The target is a helix-turn-helix type 11 domain protein from the bacterium Nitritalea halalkaliphila, and helix-turn-helix domains are best known for binding DNA. Its sequence is below.

Target: MPMELFLQIERIKFLNQLLLQENTGPPEALAARLGISRSKLYAILEELRDIGLEIQYSRRRQTFYFQEGSRLQLEVHIRIIKKNRASA

Where does a binder hold it? The site has two main parts: the first helix, with F6, I9, E10 and K13, and a strand from S70 to I80, where oily side chains alternate with polar and charged ones. The binder is a small protein of three helices and a strand.

Starting binder: PSPEELVDELIDFLESKEFDYTFTGDDDEQFEAIKEFFKKMDEIYSKLSPEGKKKFKKLLDENIEISFTIKPVKEKDD

In the starting model, the binder's strand, roughly residues 64 to 74, pairs backbone to backbone with the target's strand, while its second helix, around residues 28 to 45, lies against the target's first helix. Every structure and every outcome here is computed, not measured, so experiments could disagree. Each variant is compared with the current lead, which is the starting binder for now, and replaces it only if it ranks better.

What happens if the edits are F19→V in a loop, N63→H at the end of helix 3 and V73→Y late in the strand? Predicted binding is unchanged, and the starting binder stays the current lead. F19 pairs its backbone with target I78 and covers it; V19 loses the pairing and most of the contact. H63 keeps the backbone bond to I81. Y73 keeps its bond to R71 and lies on R71 as well as Q73, so a gain at one end may offset a loss at the other.

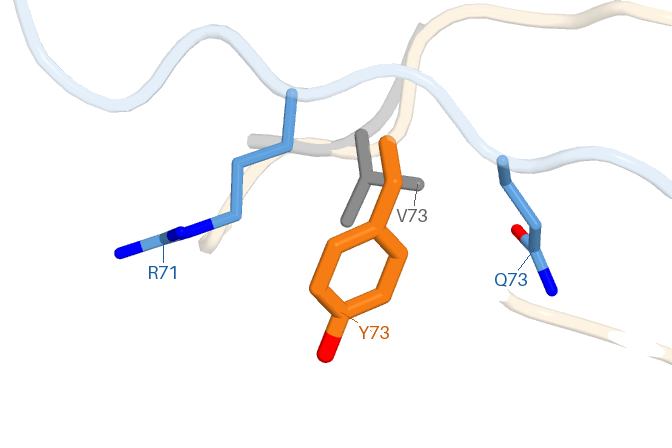
V73→Y beside target residues R71 and Q73, with the old side chain gray, the new one orange and the target blue. These views use one predicted model apiece and draw its polar contacts as dashes; the discussion ignores those that don't recur across predictions.

Suppose F19→M and T22→P alter the loop while F31→W enlarges a helix 2 side chain. Does the ranking move? It holds level, so the lead stays. M19 loses the backbone bond to I78, and P22 leaves Q73 and E75 for H77. F31 touches F6, E10 and K13; W31 keeps all three and adds L74 and V76. Nearby, binder D20 gives up its salt bridge with R79. The larger aromatic surface probably helps, but here it comes with losses.

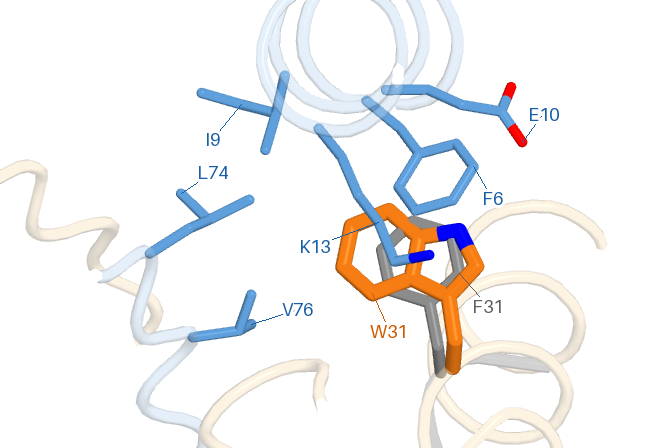
F31→W beside target residues F6, I9, E10, K13, L74 and V76.

What do F19→N and Y21→V in the loop do, together with I34→Y in helix 2? This variant ranks worse, and the lead is kept. N19 and V21 both lose backbone bonds, to I78 and V76 respectively, along with most of their side-chain contact. Y34 still meets F6 and I78 but no longer V76. The likeliest reason is the loss of oily contact and strand-like pairing along the loop, though the edits can't be separated.

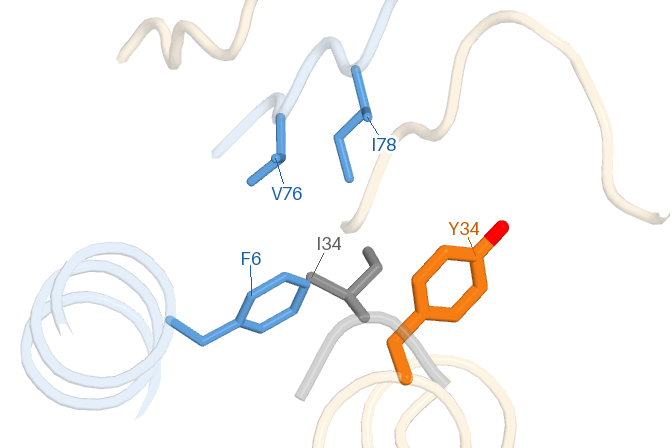
I34→Y beside target residues F6, V76 and I78.

Now take three loop edits, T22→P, F23→L and G25→T, with F68→Y in the middle of the strand. Stronger or weaker? The modelled interaction gets stronger, and this variant becomes the current lead. P22 now touches E75 and H77. L23 gives up F23's contacts with K13, N16 and Q17, but its backbone bonds to V76. T25 gains contact with K13 and L74, plus a backbone bond to L74, where G25 has no lasting contact. F68 touches I9, L74 and V76, and Y68 adds L5, Q8 and I12. A ring with a polar end plausibly suits this mixed pocket, but the four edits share the credit.

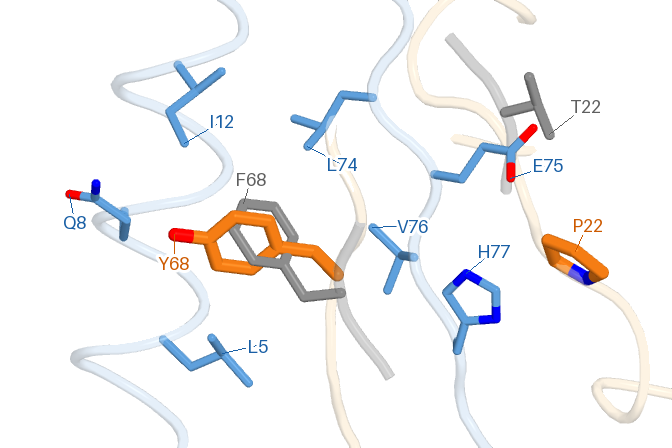
F68→Y and T22→P beside target residues L5, Q8, I12, L74, E75, V76 and H77.

From this lead, what follows from L23→M in the loop, I34→T and D42→H in helix 2, and I64→E at the start of the strand? Predicted binding is greatly reduced, and the lead stands. Yet the contacts look similar: M23 keeps its backbone bond to V76, T34 still touches F6 and V76, and H42 still touches M3. E64 now lies against I80. One plausible cost is polarity, since threonine and glutamate replace oily isoleucines near oily target residues.

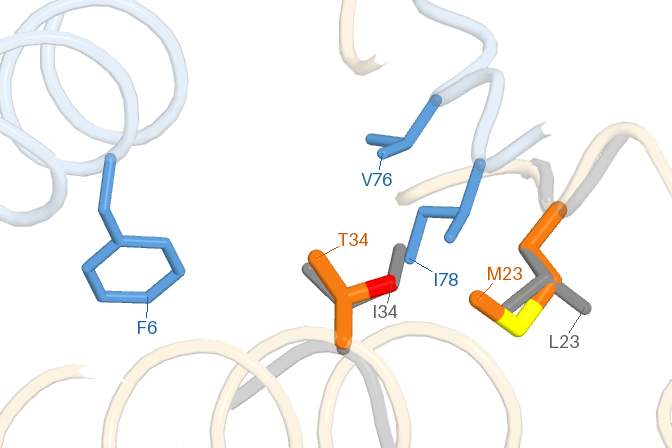
L23→M and I34→T beside target residues F6, V76 and I78.

Can the binder take I11→P within helix 1, along with D20→S and D26→E in the loop? By the model it is far less likely to bind, so the lead remains. The contacts hardly explain this: P11 still touches I80 though not R85, position 20 has no lasting contact either way, and E26 keeps D26's salt bridge with R71. Proline tends to disrupt helices, so the damage may lie within the binder itself.

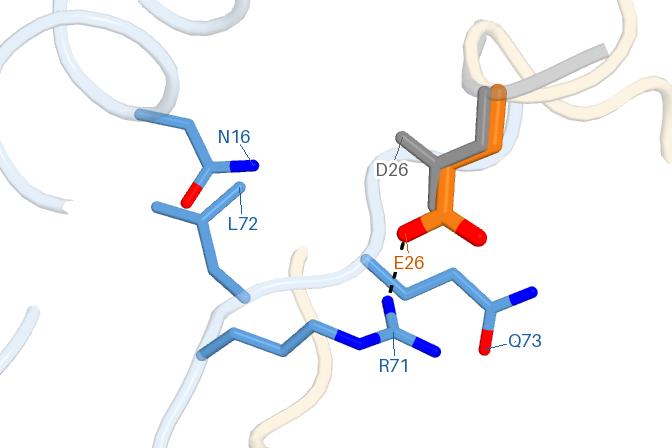
D26→E beside target residues N16, R71, L72 and Q73.

Next, L14→T in helix 1, Y45→F in helix 2, I64→E in the strand and E75→Q in the tail: how does the set fare? It underperforms in silico, and the lead is unchanged. Q75 gains a backbone bond to R71 and contact with R71 and Q73, and F45 adds P2 to M1. But T14 keeps only I80 where L14 also covers I78, and the binder settles in a shifted position, without the backbone bonds from N63 to I81 and E65 to R79. Smaller, more polar threonine probably suits the isoleucines less well.

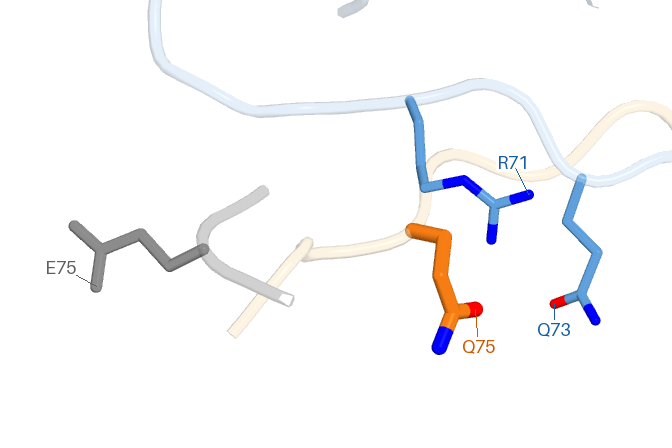
E75→Q beside target residues R71 and Q73, with the old binder laid onto the new position.

What if T24→Y adds a ring in the loop, while K35→R in helix 2 and E62→D in helix 3 keep their charges? The ranking stays about the same, and so does the lead. Y24 lies on Q73 and E75, which T24 only grazes. R35 stays on F6, and D62 remains at the edge near I81. The two charge-preserving edits would be expected to change little.

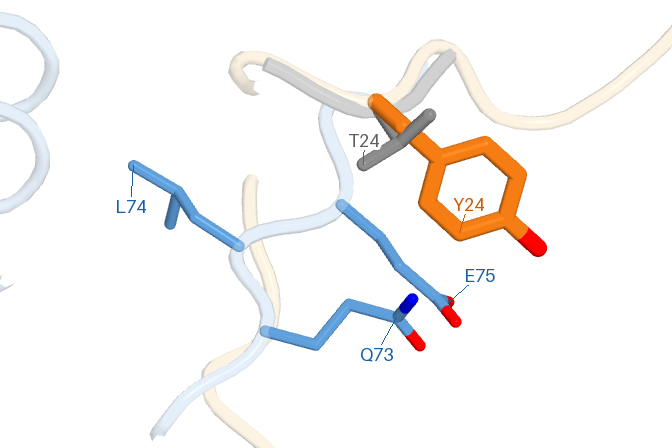
T24→Y beside target residues Q73, L74 and E75.

Do D42→L in helix 2, E62→R in helix 3, and I64→V and P72→N in the strand shift the balance? Predicted binding is level with the lead, which stays in place. L42 touches M3 as D42 does, and V64 keeps I64's light contacts. N72 still touches L53, and its side chain hydrogen-bonds to the backbone of I51 and G52. Those new bonds bring no visible gain, perhaps because contact between I11 and I80 is lost.

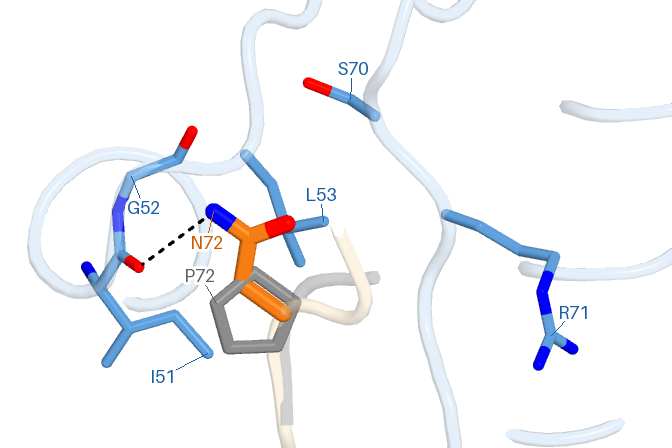
P72→N beside target residues I51, G52, L53, S70 and R71.

How does the model judge I11→L in helix 1, D26→H in the loop and L60→F in helix 3? The modelled interaction gets weaker, leaving the lead as it was. F60 gains contact with P2, and L11 still touches I80. H26 reaches the backbone of L72 and lies on Q73, but D26's salt bridge with R71 is gone. Losing a negative charge opposite an arginine is a reasonable suspect.

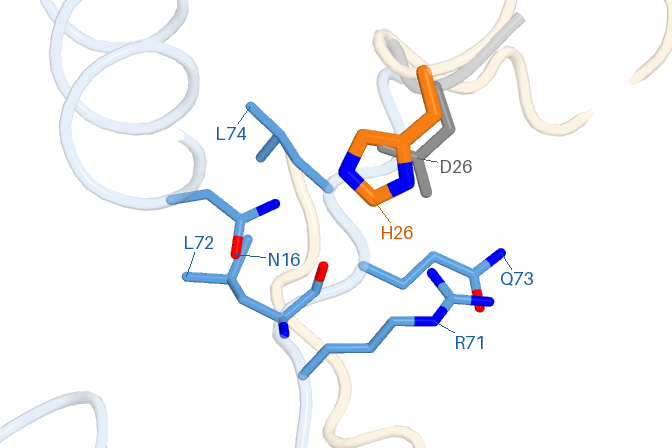
D26→H beside target residues N16, R71, L72, Q73 and L74.

Consider N63→F at the end of helix 3, with I64→Q, K71→H and P72→M along the strand. Is pairing with the target preserved? Only in part, and the variant ranks worse, so the lead holds. F63 touches K83 but loses N63's backbone bond to I81. H71 hydrogen-bonds to E75 in place of K71's salt bridge, and its backbone bond moves from Q73 to E75. M72 swaps L53 for L72. Disturbed strand pairing may be the main cost.

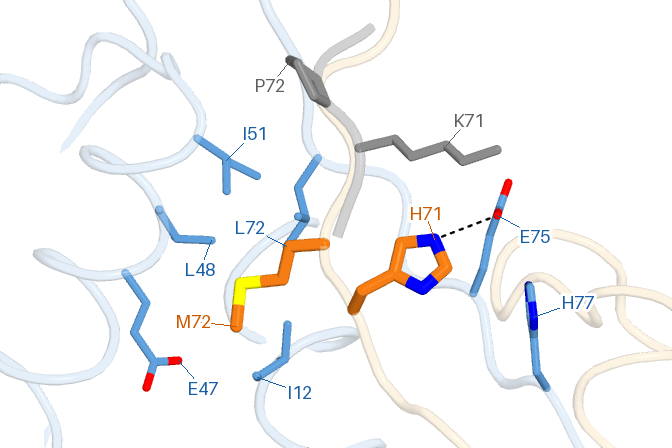
K71→H and P72→M beside target residues I12, E47, L48, I51, L72, E75 and H77, with the old binder laid onto the new position.

What becomes of helix 1 under L14→I and E15→K, with E62→R in helix 3? Nothing much changes in the ranking, and the lead stays. I14 covers I78 and I80 just as L14 does. K15 still touches I80 despite its reversed charge, probably because both side chains have a carbon stretch that can lie against an isoleucine.

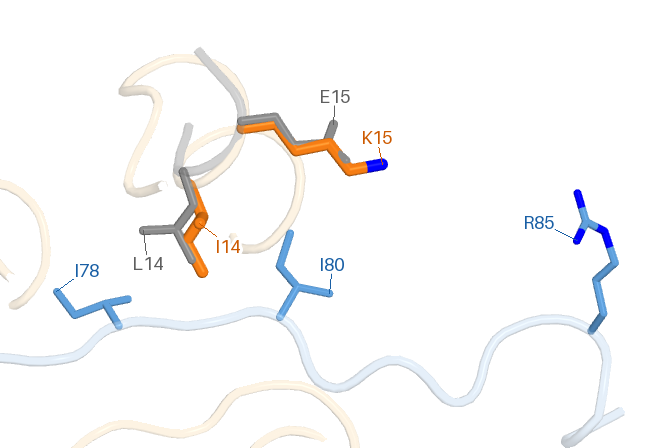
L14→I and E15→K beside target residues I78, I80 and R85.

How much do the oily positions matter if F38→Q changes helix 2, Y68→E and I70→T change the strand, and E75→K changes the tail? This one ranks far worse, and the lead survives. Q38 keeps F6 but loses P2, L5 and I9. E68 hydrogen-bonds to Q8 and touches L74, a fraction of Y68's contacts. T70 drops I12 and L48. Polar side chains where oily contact is needed would explain the size of the fall, though not each edit's share.

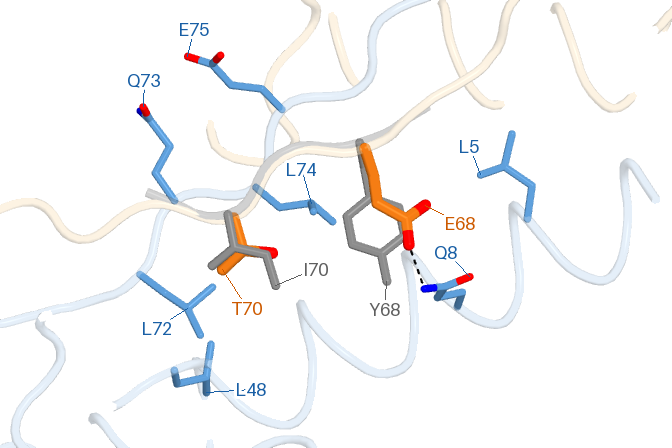
Y68→E and I70→T beside target residues L5, Q8, L48, L72, Q73, L74 and E75.

Are smaller relatives good enough: D26→G in the loop, I34→V in helix 2 and E65→D in the strand? Together they are less likely to bind, by the model, and the lead is retained. V34 and D65 keep their predecessors' contacts, D65 including its backbone bond to R79. G26, however, has no side chain to form the salt bridge with R71, which is the clearest loss.

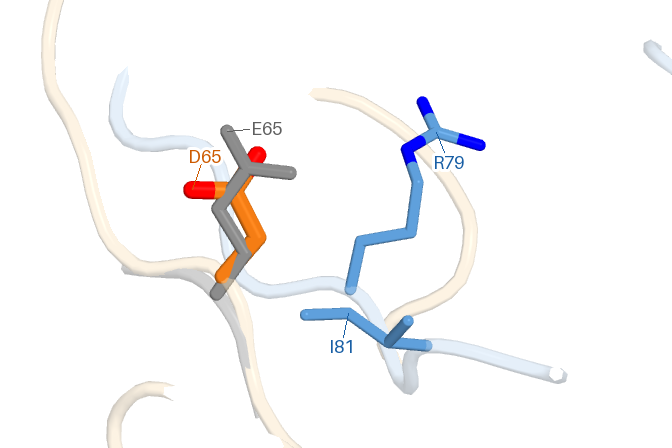
E65→D beside target residues R79 and I81.

What about F19→W in the loop, F37→I in helix 2 and K74→Y at the strand's end? Predicted binding neither improves nor declines, and the lead continues. W19 loses its hold on I78, while I37 keeps touching that residue. Y74 lies on S70, and its side chain hydrogen-bonds to the backbone of G52. Gains and losses may roughly cancel.

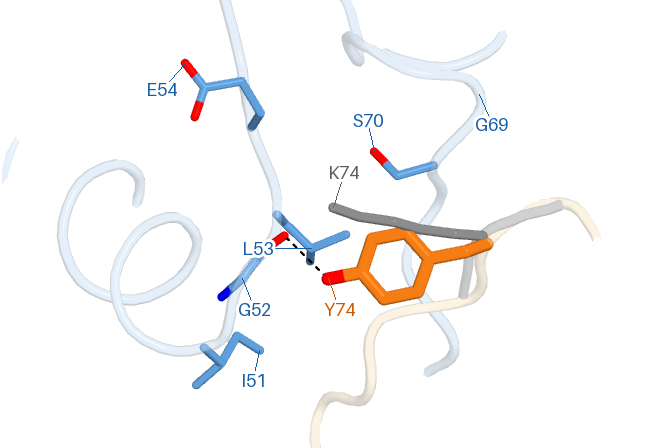
K74→Y beside target residues I51, G52, L53, E54, G69 and S70.

Would F31→M and F37→Y in helix 2, with L60→F in helix 3, serve as well? No: the variant underperforms the lead, which stays. M31 trades K13 for V76, Y37 loses I78, and F60 gains P2. Losing the flat ring beside a lysine at position 31, and oily contact at 37, could both contribute.

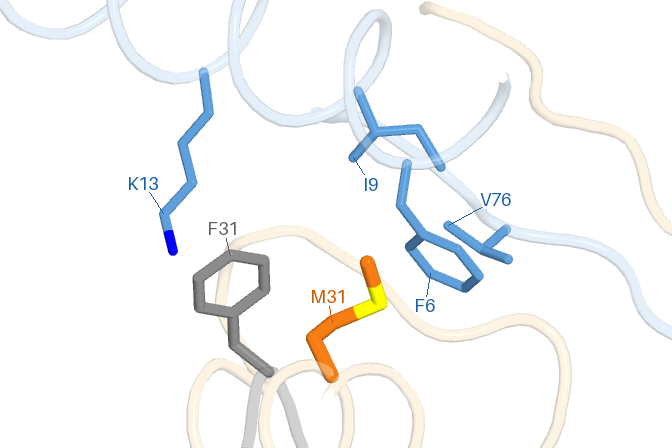
F31→M beside target residues F6, I9, K13 and V76.

Can a flexible side chain replace a ring in F38→M, when E62→S in helix 3 and I64→M in the strand come with it? Predicted binding is reduced, and the lead is kept. F38 touches P2, L5, F6 and I9; M38 keeps only F6 and adds E10. Methionine seems to fill this oily patch less well than phenylalanine.

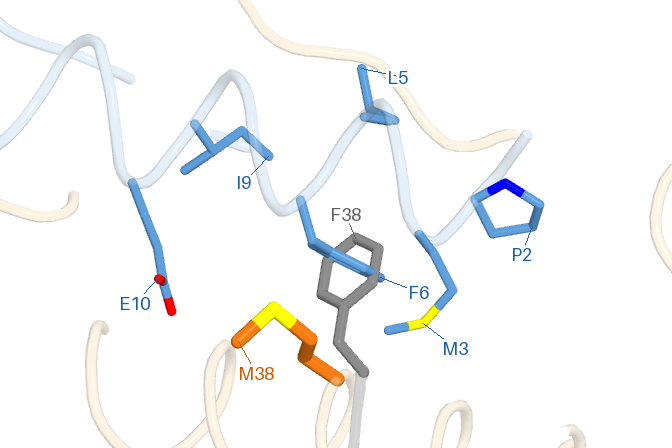
F38→M beside target residues P2, M3, L5, F6, I9 and E10.

And a larger ring, F38→W, with E62→L in helix 3, and E65→N and K71→R in the strand? The result is a draw with the lead, which remains. W38 keeps L5, F6 and I9, and its side chain hydrogen-bonds to the backbone of P2. N65 keeps its backbone bond to R79, and R71 keeps the salt bridge with E75, as expected when positive charge is preserved.

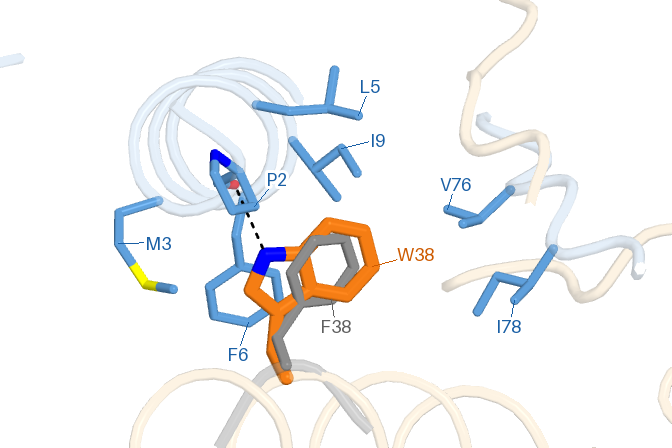
F38→W beside target residues P2, M3, L5, F6, I9, V76 and I78.

Finally, how do F31→W and M41→I in helix 2 fare with D78→Q at the tail's end? The variant outperforms the lead in silico and takes its place. F31 touches only K13 in this lead; W31 touches F6, I9, E10 and K13. I41 stays on P2, and position 78 has no lasting contact before or after. The broader aromatic surface is the likeliest source of the gain, although the three edits are not tested apart.

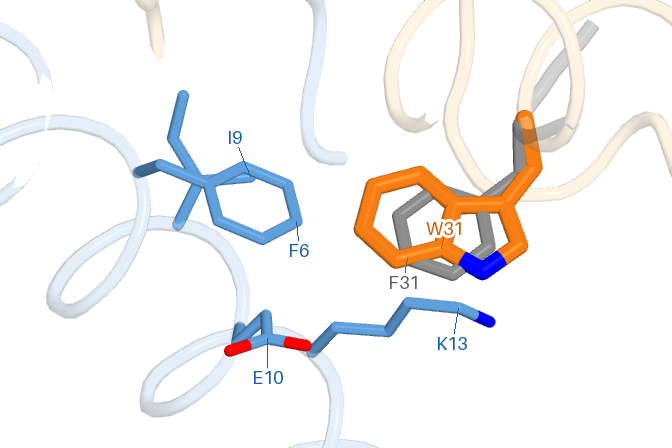
F31→W beside target residues F6, I9, E10 and K13.

That last variant is the overall best, and it ranks far better than the starting binder. It carries T22→P, F23→L, G25→T, F31→W, M41→I, F68→Y and D78→Q.

Final binder: PSPEELVDELIDFLESKEFDYPLTTDDDEQWEAIKEFFKKIDEIYSKLSPEGKKKFKKLLDENIEISYTIKPVKEKDQ

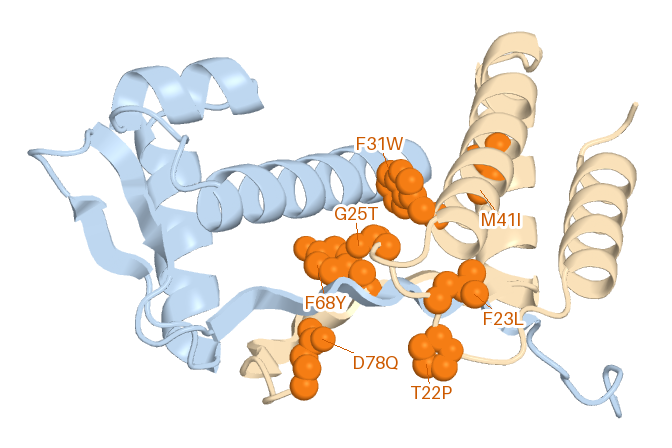
The whole final complex, with the target pale blue, the binder pale orange and the side chains that differ from the start shown as orange spheres.

So what does this target want from a binder, as far as the predictions go? They favor a strand that stays paired with the target's, from N63 to V73, and broad oily or aromatic side chains facing the first helix. Position 68 favors tyrosine, which spans both parts of the site, and glutamate there appears in a much weaker variant. Position 31 favors a large ring: tryptophan appears in a level variant and a stronger one, methionine in a weaker one. Position 38 accepts phenylalanine or tryptophan, while methionine and glutamine accompany losses. Isoleucine looks safest at 34 and 70, and leucine or isoleucine at 14.

Charge matters at the strand's polar positions. Lysine or arginine at 71 can pair with target E75, and aspartate at 26 with target R71; variants without those salt bridges rank worse. What should be avoided? Proline inside helix 1, and polar side chains against the oily patches, are the main suspects. Positions 15 and 62 look more forgiving. Since every variant combines several edits, these are leanings rather than proven rules for single residues.